The binder, an antibody Fv, covers a surface of a eukaryotic peptidylprolyl isomerase where strands, helices and loops bring aromatic, aliphatic and charged side chains together.

Target: MGVTVKSQQPGDGSTYPKPGDKVTMHYTGTLENGKKFDSSVDRGQPFAVTIGVGQVIKGWDEGVPQMSLGEKAKLTISGDYAYGDRGYPGLIPPNATLIFDVHLLSVNVRSTRQALNIADSTGKEGCLDCSNG

Starting design: VH: QVQLVQSGAEVKKPGSSVKVSCKASGYTFSDTGFHWVRQAPGQGLEWMGEIYAPEGTADYNQRFKGRVTITADESTSTAYMELSSLRSEDTAVYYCARASEQSLFVIGIWGQGTLVTVSS VL: DIVMTQTPLSLSVTPGQPASISCRSSQSLDRRLPHNALHWYLQKPGQSPQLLIYEVENRASGVPDRFSGSGSGTDFTLKISRVEAEDVGVYYCMQNSEFPFTFGQGTKLEIK

Predicted starting complex, target first:
Amino acid sequence: MGVTVKSQQPGDGSTYPKPGDKVTMHYTGTLENGKKFDSSVDRGQPFAVTIGVGQVIKGWDEGVPQMSLGEKAKLTISGDYAYGDRGYPGLIPPNATLIFDVHLLSVNVRSTRQALNIADSTGKEGCLDCSNG
Amino acid sequence: QVQLVQSGAEVKKPGSSVKVSCKASGYTFSDTGFHWVRQAPGQGLEWMGEIYAPEGTADYNQRFKGRVTITADESTSTAYMELSSLRSEDTAVYYCARASEQSLFVIGIWGQGTLVTVSS
Amino acid sequence: DIVMTQTPLSLSVTPGQPASISCRSSQSLDRRLPHNALHWYLQKPGQSPQLLIYEVENRASGVPDRFSGSGSGTDFTLKISRVEAEDVGVYYCMQNSEFPFTFGQGTKLEIK
Repeated sequence: MGVTVKSQQPGDGSTYPKPGDKVTMHYTGTLENGKKFDSSVDRGQPFAVTIGVGQVIKGWDEGVPQMSLGEKAKLTISGDYAYGDRGYPGLIPPNATLIFDVHLLSVNVRSTRQALNIADSTGKEGCLDCSNG
Repeated sequence: QVQLVQSGAEVKKPGSSVKVSCKASGYTFSDTGFHWVRQAPGQGLEWMGEIYAPEGTADYNQRFKGRVTITADESTSTAYMELSSLRSEDTAVYYCARASEQSLFVIGIWGQGTLVTVSS
Repeated sequence: DIVMTQTPLSLSVTPGQPASISCRSSQSLDRRLPHNALHWYLQKPGQSPQLLIYEVENRASGVPDRFSGSGSGTDFTLKISRVEAEDVGVYYCMQNSEFPFTFGQGTKLEIK
């Protein structure tokens, strides 16, 4: 199947990354057996990338846009959406399924704090017909 | 707080071998990869290989095919690089380097370097 | 092997002025993320290399915010917004997208 996104903590429910957006996030990646292979949390520095344009593994390009600003989610990514047949020798086996805990921290210049402010204004920002009321 | 201390400088003859040690102190040896990188006099950096100590798996730059062996001894917190069939162009400073605890992909901490001089 | 090409190879900068160093890879480094495969190192005179910028944009611990990195695909840039005397040394980009890992040729930064 590619990527499954399971929310662990909701985000603002309204700000979703689009192709070409710059996002920052914290993540921890593990193999199915629980072996950690990478973590931005361990580095103490959020990871920044342009999403949806082929800079990341396919599982992230398709999974991260399903998360709203501030969300924490578990992404389960099949090998063909990750490092594929080659893997990364010595660290990620061929065709390995990867599990990422991801916390989406910003979309473009918006941050988790700004997302909470947007969420507190509640409900109507994505409503196309709301401007008529 | 992780420190990498390498063995001392060596002078070798062509055709011989050298084994450089790299002792890690600080947190856990098993959570890191070790890299070996060399720098010939006046030249740039050349990656030789890597070992991920928990699995004992080593990956090598094919340029050194069959001449380099990288190992680790967890009981002594020491990584080793052995280069055989030495040539004069192997004269270089040899660095060990450790992957960051936050990312096993990223070289973050370097030893002081070990000069190996190969001359007849 | 992926060839990493740095420009310029030598740079002389008046203190307080900006500097920019380009690194170009012979192959795209995309699709290796979240493992960002481009890093920058500084080797000060007489010292071991030290990590400066990792994964394109992230400053290593203790690195001043006047250093920044950017780029994607095959084109990457290290910028120093205001060069100081302590910045002298040789700057290397390095890719770890695939084995063997490879460094650029180095850019020597000098003051004046």

All structures and effects described here come from computation, not from experiment. Numbering is sequential along each chain. Replacements are always in the antibody, and the residues they contact are the target's. The baseline is the best design so far.

## Step 1: Heavy-chain 100 and 105

What do heavy-chain S100D and F105R do to the starting design?

Result: Predicted affinity falls. Neither design can be placed reliably on the target, so the comparison is uncertain and contacts cannot explain it.

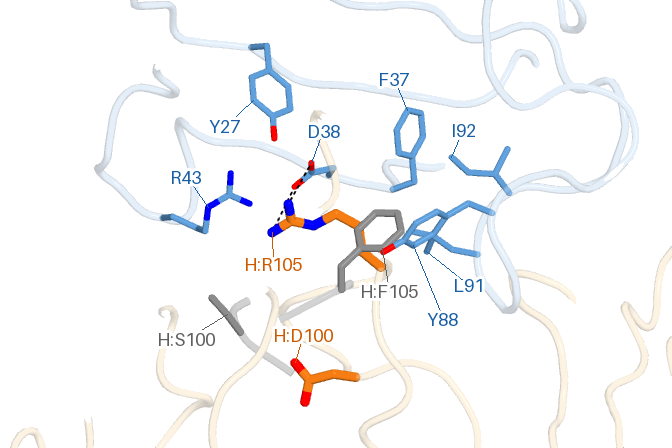
Heavy-chain S100D and F105R near target Phe37, Asp38 and Tyr88, with old side chains gray, new ones orange and target residues blue. In every panel, a dashed line is a polar contact in that particular model; only those that persist from model to model count as bonds in the text.

## Step 2: Light-chain 29 and 32

How do light-chain L29V and R32S fare?

Result: Predicted affinity rises sharply, and both enter the baseline. The antibody now has a credible pose, with light-chain Ser32 against Val56 and Ile57, while light-chain Val29 makes no consistent contact. Serine may suit this nonpolar patch better than bulky, charged arginine, though neither replacement is tested alone.

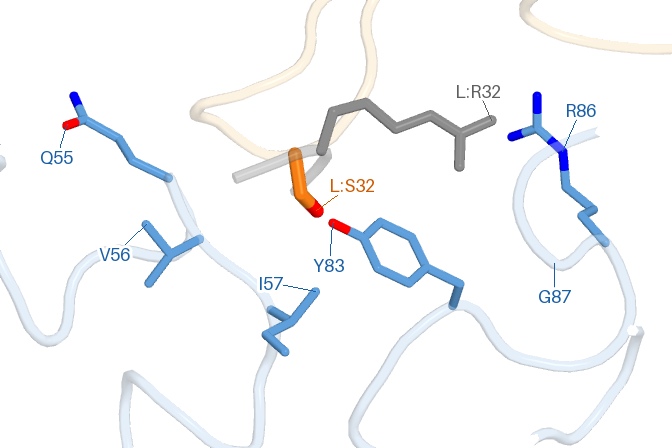
Light-chain R32S beside target Val56 and Ile57.

## Step 3: Light-chain 97 and 98

What follows from light-chain S97L and E98Q?

Result: Predicted affinity drops. Light-chain Ser97 hydrogen-bonds to Arg86 through both backbone and side chain, whereas leucine only grazes it. Glutamine also removes a nearby negative charge. New hydrogen bonds to Tyr88 elsewhere apparently do not compensate.

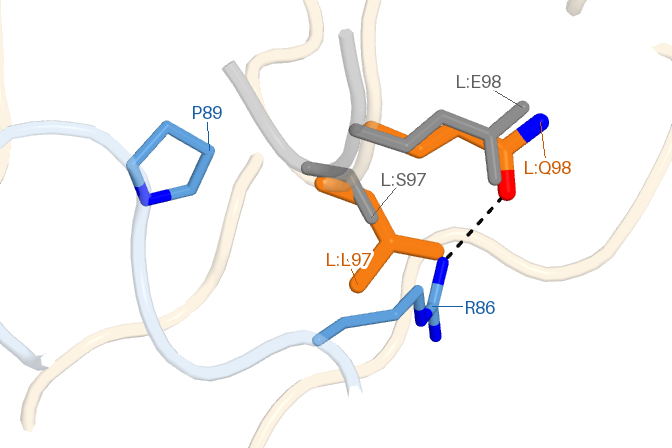
Light-chain S97L and E98Q with target Arg86 and Pro89.

## Step 4: Light-chain 33 and 96

Do light-chain L33D and N96Q help or hurt?

Result: They lower predicted affinity. Light-chain Leu33 rests against Gln55 and shares a backbone hydrogen bond with it. Aspartate loses both contacts, the likelier cause, since light-chain position 96 only brushes Tyr88 and Pro89 either way.

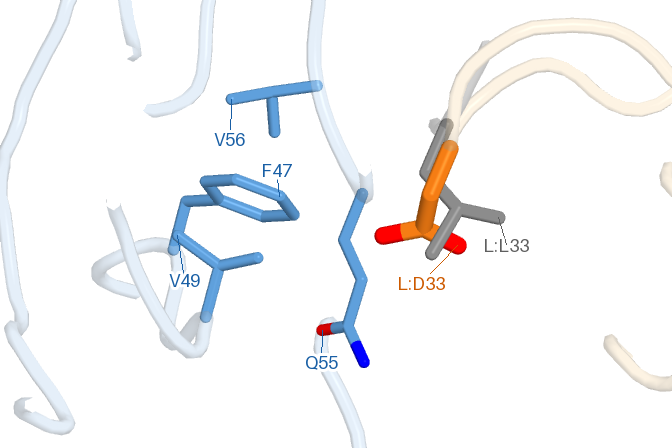
Light-chain L33D near target Gln55 and Val56.

## Step 5: Light-chain 34 and 37

What happens with light-chain P34Y and A37V?

Result: Predicted affinity falls steeply, and no reliable pose remains. In the baseline, light-chain Pro34 lies against Phe47 and light-chain Ala37 skims Tyr88. Larger residues may not fit, or the loop may need proline's rigidity.

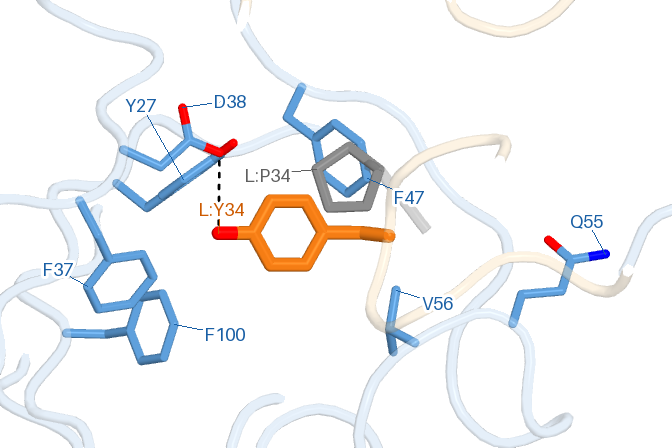
Light-chain P34Y with target Tyr27 and Phe47.

## Step 6: Heavy-chain 33, light-chain 96

What comes of heavy-chain G33N with light-chain N96R?

Result: Predicted affinity rises, and both are kept. Each position had only marginal contact. Now heavy-chain Asn33 hydrogen-bonds to the Gly90 backbone, while light-chain Arg96 lies against Tyr88 and Leu91 and hydrogen-bonds to the Pro89 backbone. Reaching this target loop seems to outweigh contacts lost elsewhere.

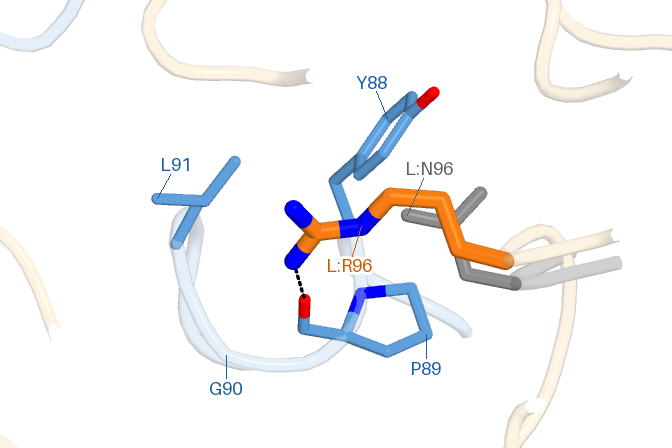
Light-chain N96R beside target Tyr88, Pro89 and Leu91.

## Step 7: Light-chain 32 and 33

How does the baseline respond to light-chain S32R and L33G?

Result: Predicted affinity falls sharply. Arginine keeps serine's contact with Val56, adds a hydrogen bond to its backbone, and reaches Gly54 and Ile57. Glycine retains the backbone bond to Gln55 but loses leucine's packing and may loosen the loop.

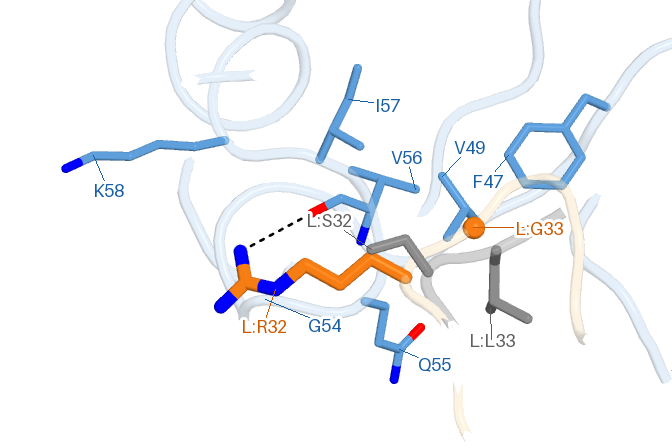
Light-chain S32R and L33G near target Gln55, Val56 and Ile57.

## Step 8: Heavy-chain 52, light-chain 97

What is the effect of heavy-chain Y52D and light-chain S97L?

Result: Predicted affinity declines. Aspartate trades tyrosine's packing against Lys35 for a salt bridge, and leucine trades serine's hydrogen bond to Arg86 for packing. Together with step 3, this suggests that the serine hydroxyl matters.

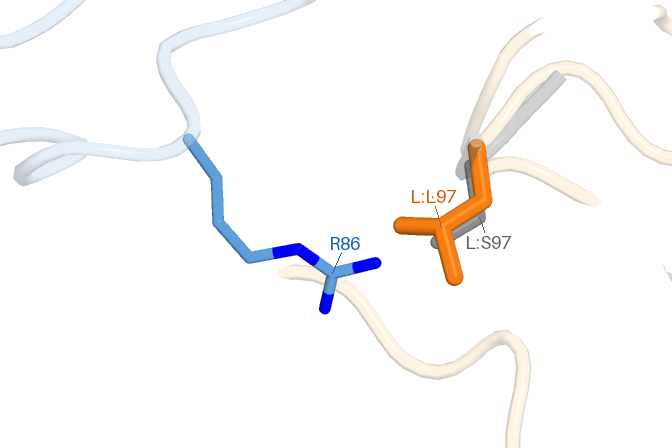
Light-chain S97L beside target Arg86.

## Step 9: Light-chain 30 and 33

Where do light-chain D30E and L33G lead?

Result: There is a large fall in predicted affinity. Light-chain Glu30 gains a backbone hydrogen bond to Arg86, but glycine loses both Gln55 contacts. Its neighbours lose packing against Val56, Phe47 and Asp38, suggesting that leucine helps seat the whole loop.

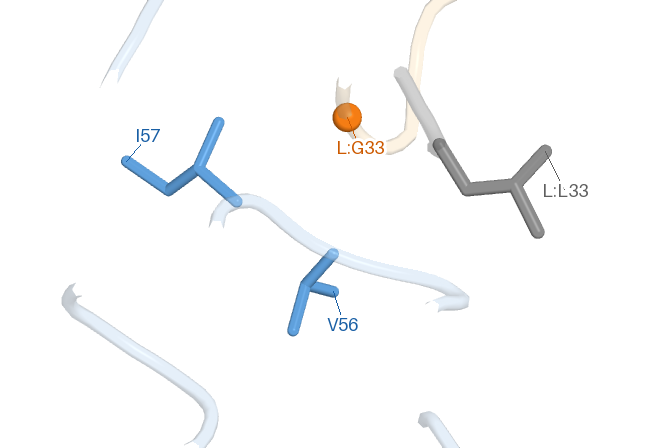
Light-chain L33G near target Val56 and Ile57, with the old binder overlaid on the new pose.

## Step 10: Heavy-chain 105, light-chain 32

What about heavy-chain F105L with light-chain S32D?

Result: Predicted affinity drops steeply. The contacts do not explain this: leucine keeps phenylalanine's partners, Asp38, Tyr88 and Leu91, and aspartate touches Ile57 as well as Val56. Placing a charge against nonpolar residues or losing the aromatic ring could be costly.

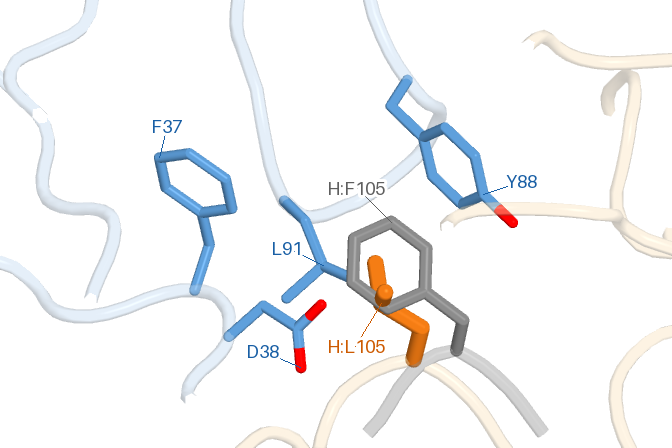
Heavy-chain F105L among target Asp38, Tyr88 and Leu91.

## Step 11: Light-chain 32 and 34

How do light-chain S32G and P34N compare with the baseline?

Result: Predicted affinity falls far below it. Glycine gives up packing against Val56, and asparagine gives up Phe47. Between them, light-chain Leu33 finds new partners but loses its backbone bond to Gln55, so the loop appears to shift.

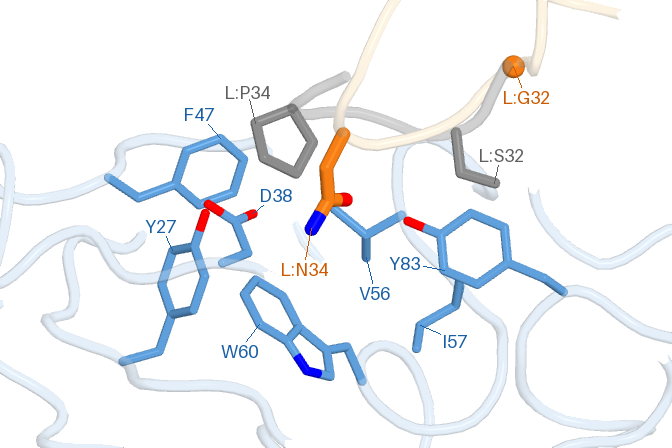
Light-chain S32G and P34N with target Phe47, Val56 and Tyr83.

## Step 12: Heavy-chain 54 and 102

What do heavy-chain P54G and Q102E bring?

Result: Predicted affinity rises, and both carry forward. Heavy-chain Glu102 settles against the oppositely charged Arg43, which glutamine hardly reached. Heavy-chain position 54 still makes no stable contact, but glycine may free its neighbour, heavy-chain Glu55, which now forms a salt bridge with Lys35. The hydrogen bond to Gly90 is lost.

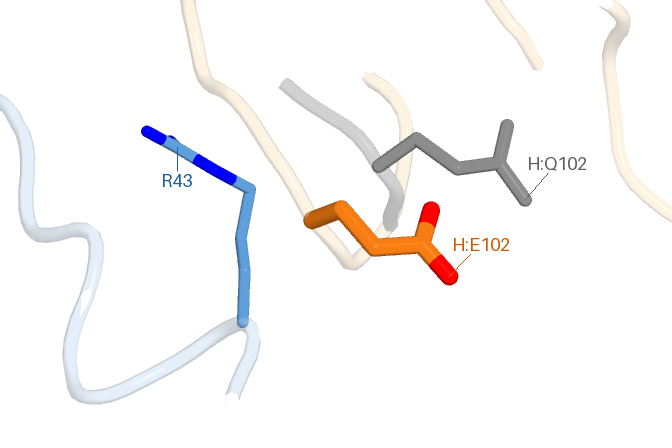
Heavy-chain Q102E beside target Arg43.

## Step 13: Heavy-chain 104 and 105

Do heavy-chain L104V and F105V help or hurt?

Result: Predicted affinity falls markedly. Heavy-chain Val104 keeps Phe37 and Leu91 and adds Asp38, but heavy-chain Val105 loses Phe37, Asp38 and Tyr88, retaining only Leu91. Valine is probably too short to stand in for the ring. The Lys35 salt bridge also disappears.

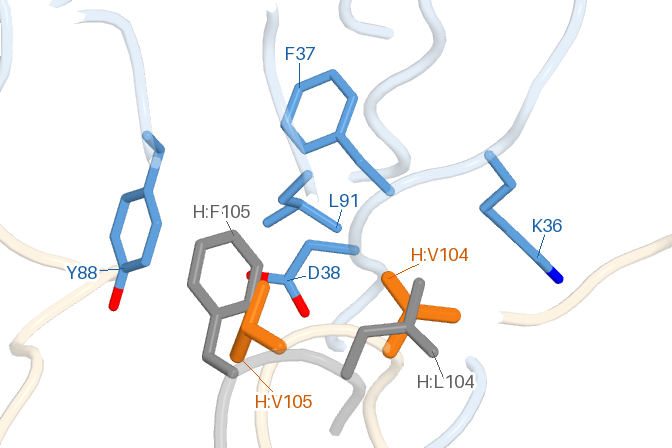
Heavy-chain L104V and F105V near target Phe37, Tyr88 and Leu91.

## Step 14: Light-chain 97 and 98

What happens with light-chain S97R and E98Q?

Result: The pair sharply lowers predicted affinity. Arginine puts a positive charge beside Arg86 where serine offered a hydrogen bond, and glutamine reduces glutamate's salt bridge with Arg86 to a hydrogen bond. Both plausibly worsen the charge match.

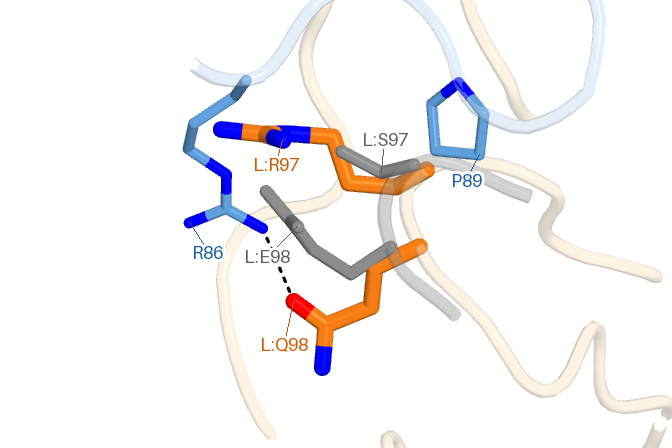
Light-chain S97R and E98Q with target Arg86 and Pro89.

## Step 15: Light-chain 31 and 35

How do light-chain R31Y and H35F fare?

Result: Predicted affinity falls a long way. Tyrosine replaces a like-charge approach to Arg86 with packing and a hydrogen bond. Phenylalanine touches more residues than histidine but loses the hydrogen bonds to Asp38 and Tyr88, and the Lys35 salt bridge goes too. These polar losses may outweigh the added packing.

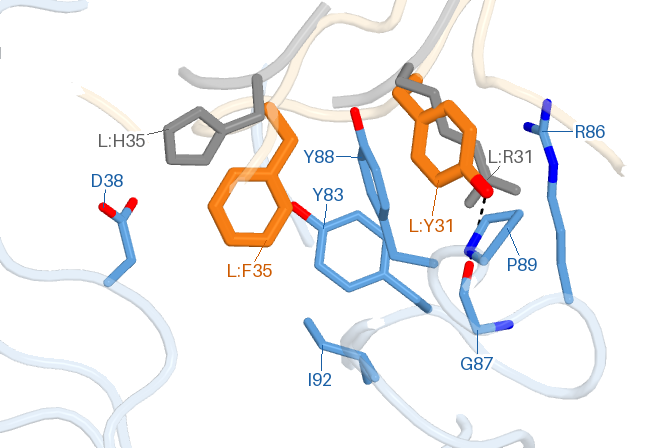
Light-chain R31Y and H35F near target Asp38, Arg86 and Tyr88.

## Step 16: Light-chain 32 and 33

What follows from light-chain S32R and L33N?

Result: Predicted affinity drops sharply. Arginine touches Val56 as serine does, while asparagine keeps the backbone bond to Gln55 without leucine's packing. As in step 7, either the added arginine or the missing leucine could be responsible.

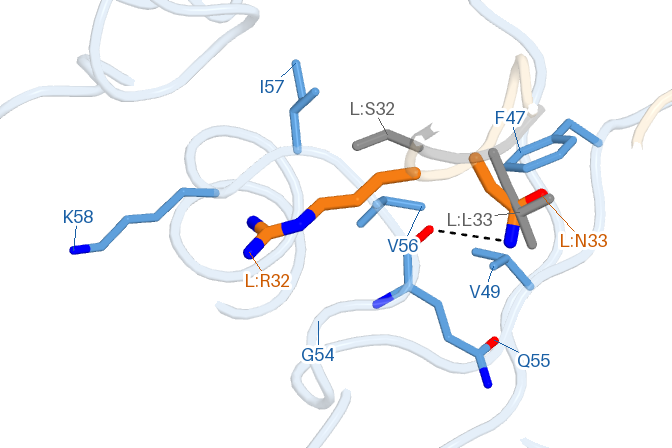
Light-chain S32R and L33N beside target Gln55 and Val56.

## What this target wants

The best design comes from step 12, with predicted affinity far above the start. It carries heavy-chain G33N, P54G and Q102E, and light-chain L29V, R32S and N96R.

Final design: VH: QVQLVQSGAEVKKPGSSVKVSCKASGYTFSDTNFHWVRQAPGQGLEWMGEIYAGEGTADYNQRFKGRVTITADESTSTAYMELSSLRSEDTAVYYCARASEESLFVIGIWGQGTLVTVSS VL: DIVMTQTPLSLSVTPGQPASISCRSSQSVDRSLPHNALHWYLQKPGQSPQLLIYEVENRASGVPDRFSGSGSGTDFTLKISRVEAEDVGVYYCMQRSEFPFTFGQGTKLEIK

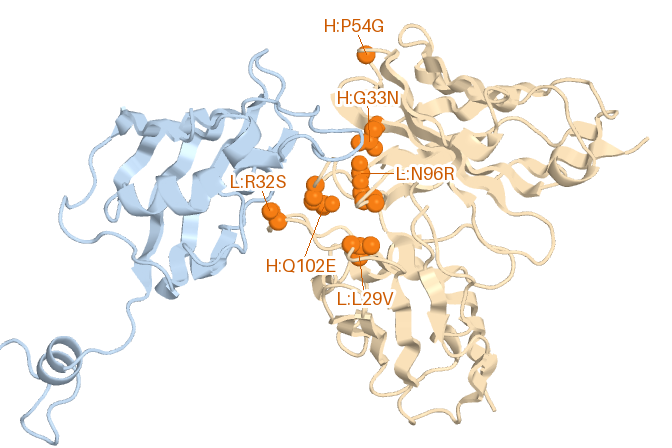
The final complex, with the target pale blue, the binder pale orange and side chains that differ from the start as orange spheres.

Because replacements come in pairs, preferences at single positions are inferred. In the first light-chain binding loop, the predictions favor small, neutral Ser32 against target Val56, Leu33 against target Gln55, rigid Pro34 against target Phe47, and His35 hydrogen-bonding to target Asp38.

They also favor large hydrophobic side chains: heavy-chain Leu104 and Phe105 against target Phe37 and Leu91, with the ring reaching Tyr88. Light-chain Arg96 engages target Tyr88 and Pro89, and the unvaried light-chain Phe99 and Phe101 also meet that proline. Acidic or polar partners suit the target's basic residues: heavy-chain Glu55 for Lys35, heavy-chain Glu102 for Arg43, and light-chain Ser97 and Glu98 for Arg86.

The predictions disfavor charge at light-chain 32, replacing light-chain Leu33, Pro34 or His35, shrinking heavy-chain Phe105, and adding positive charge near target Arg86, even when new contacts appear in exchange.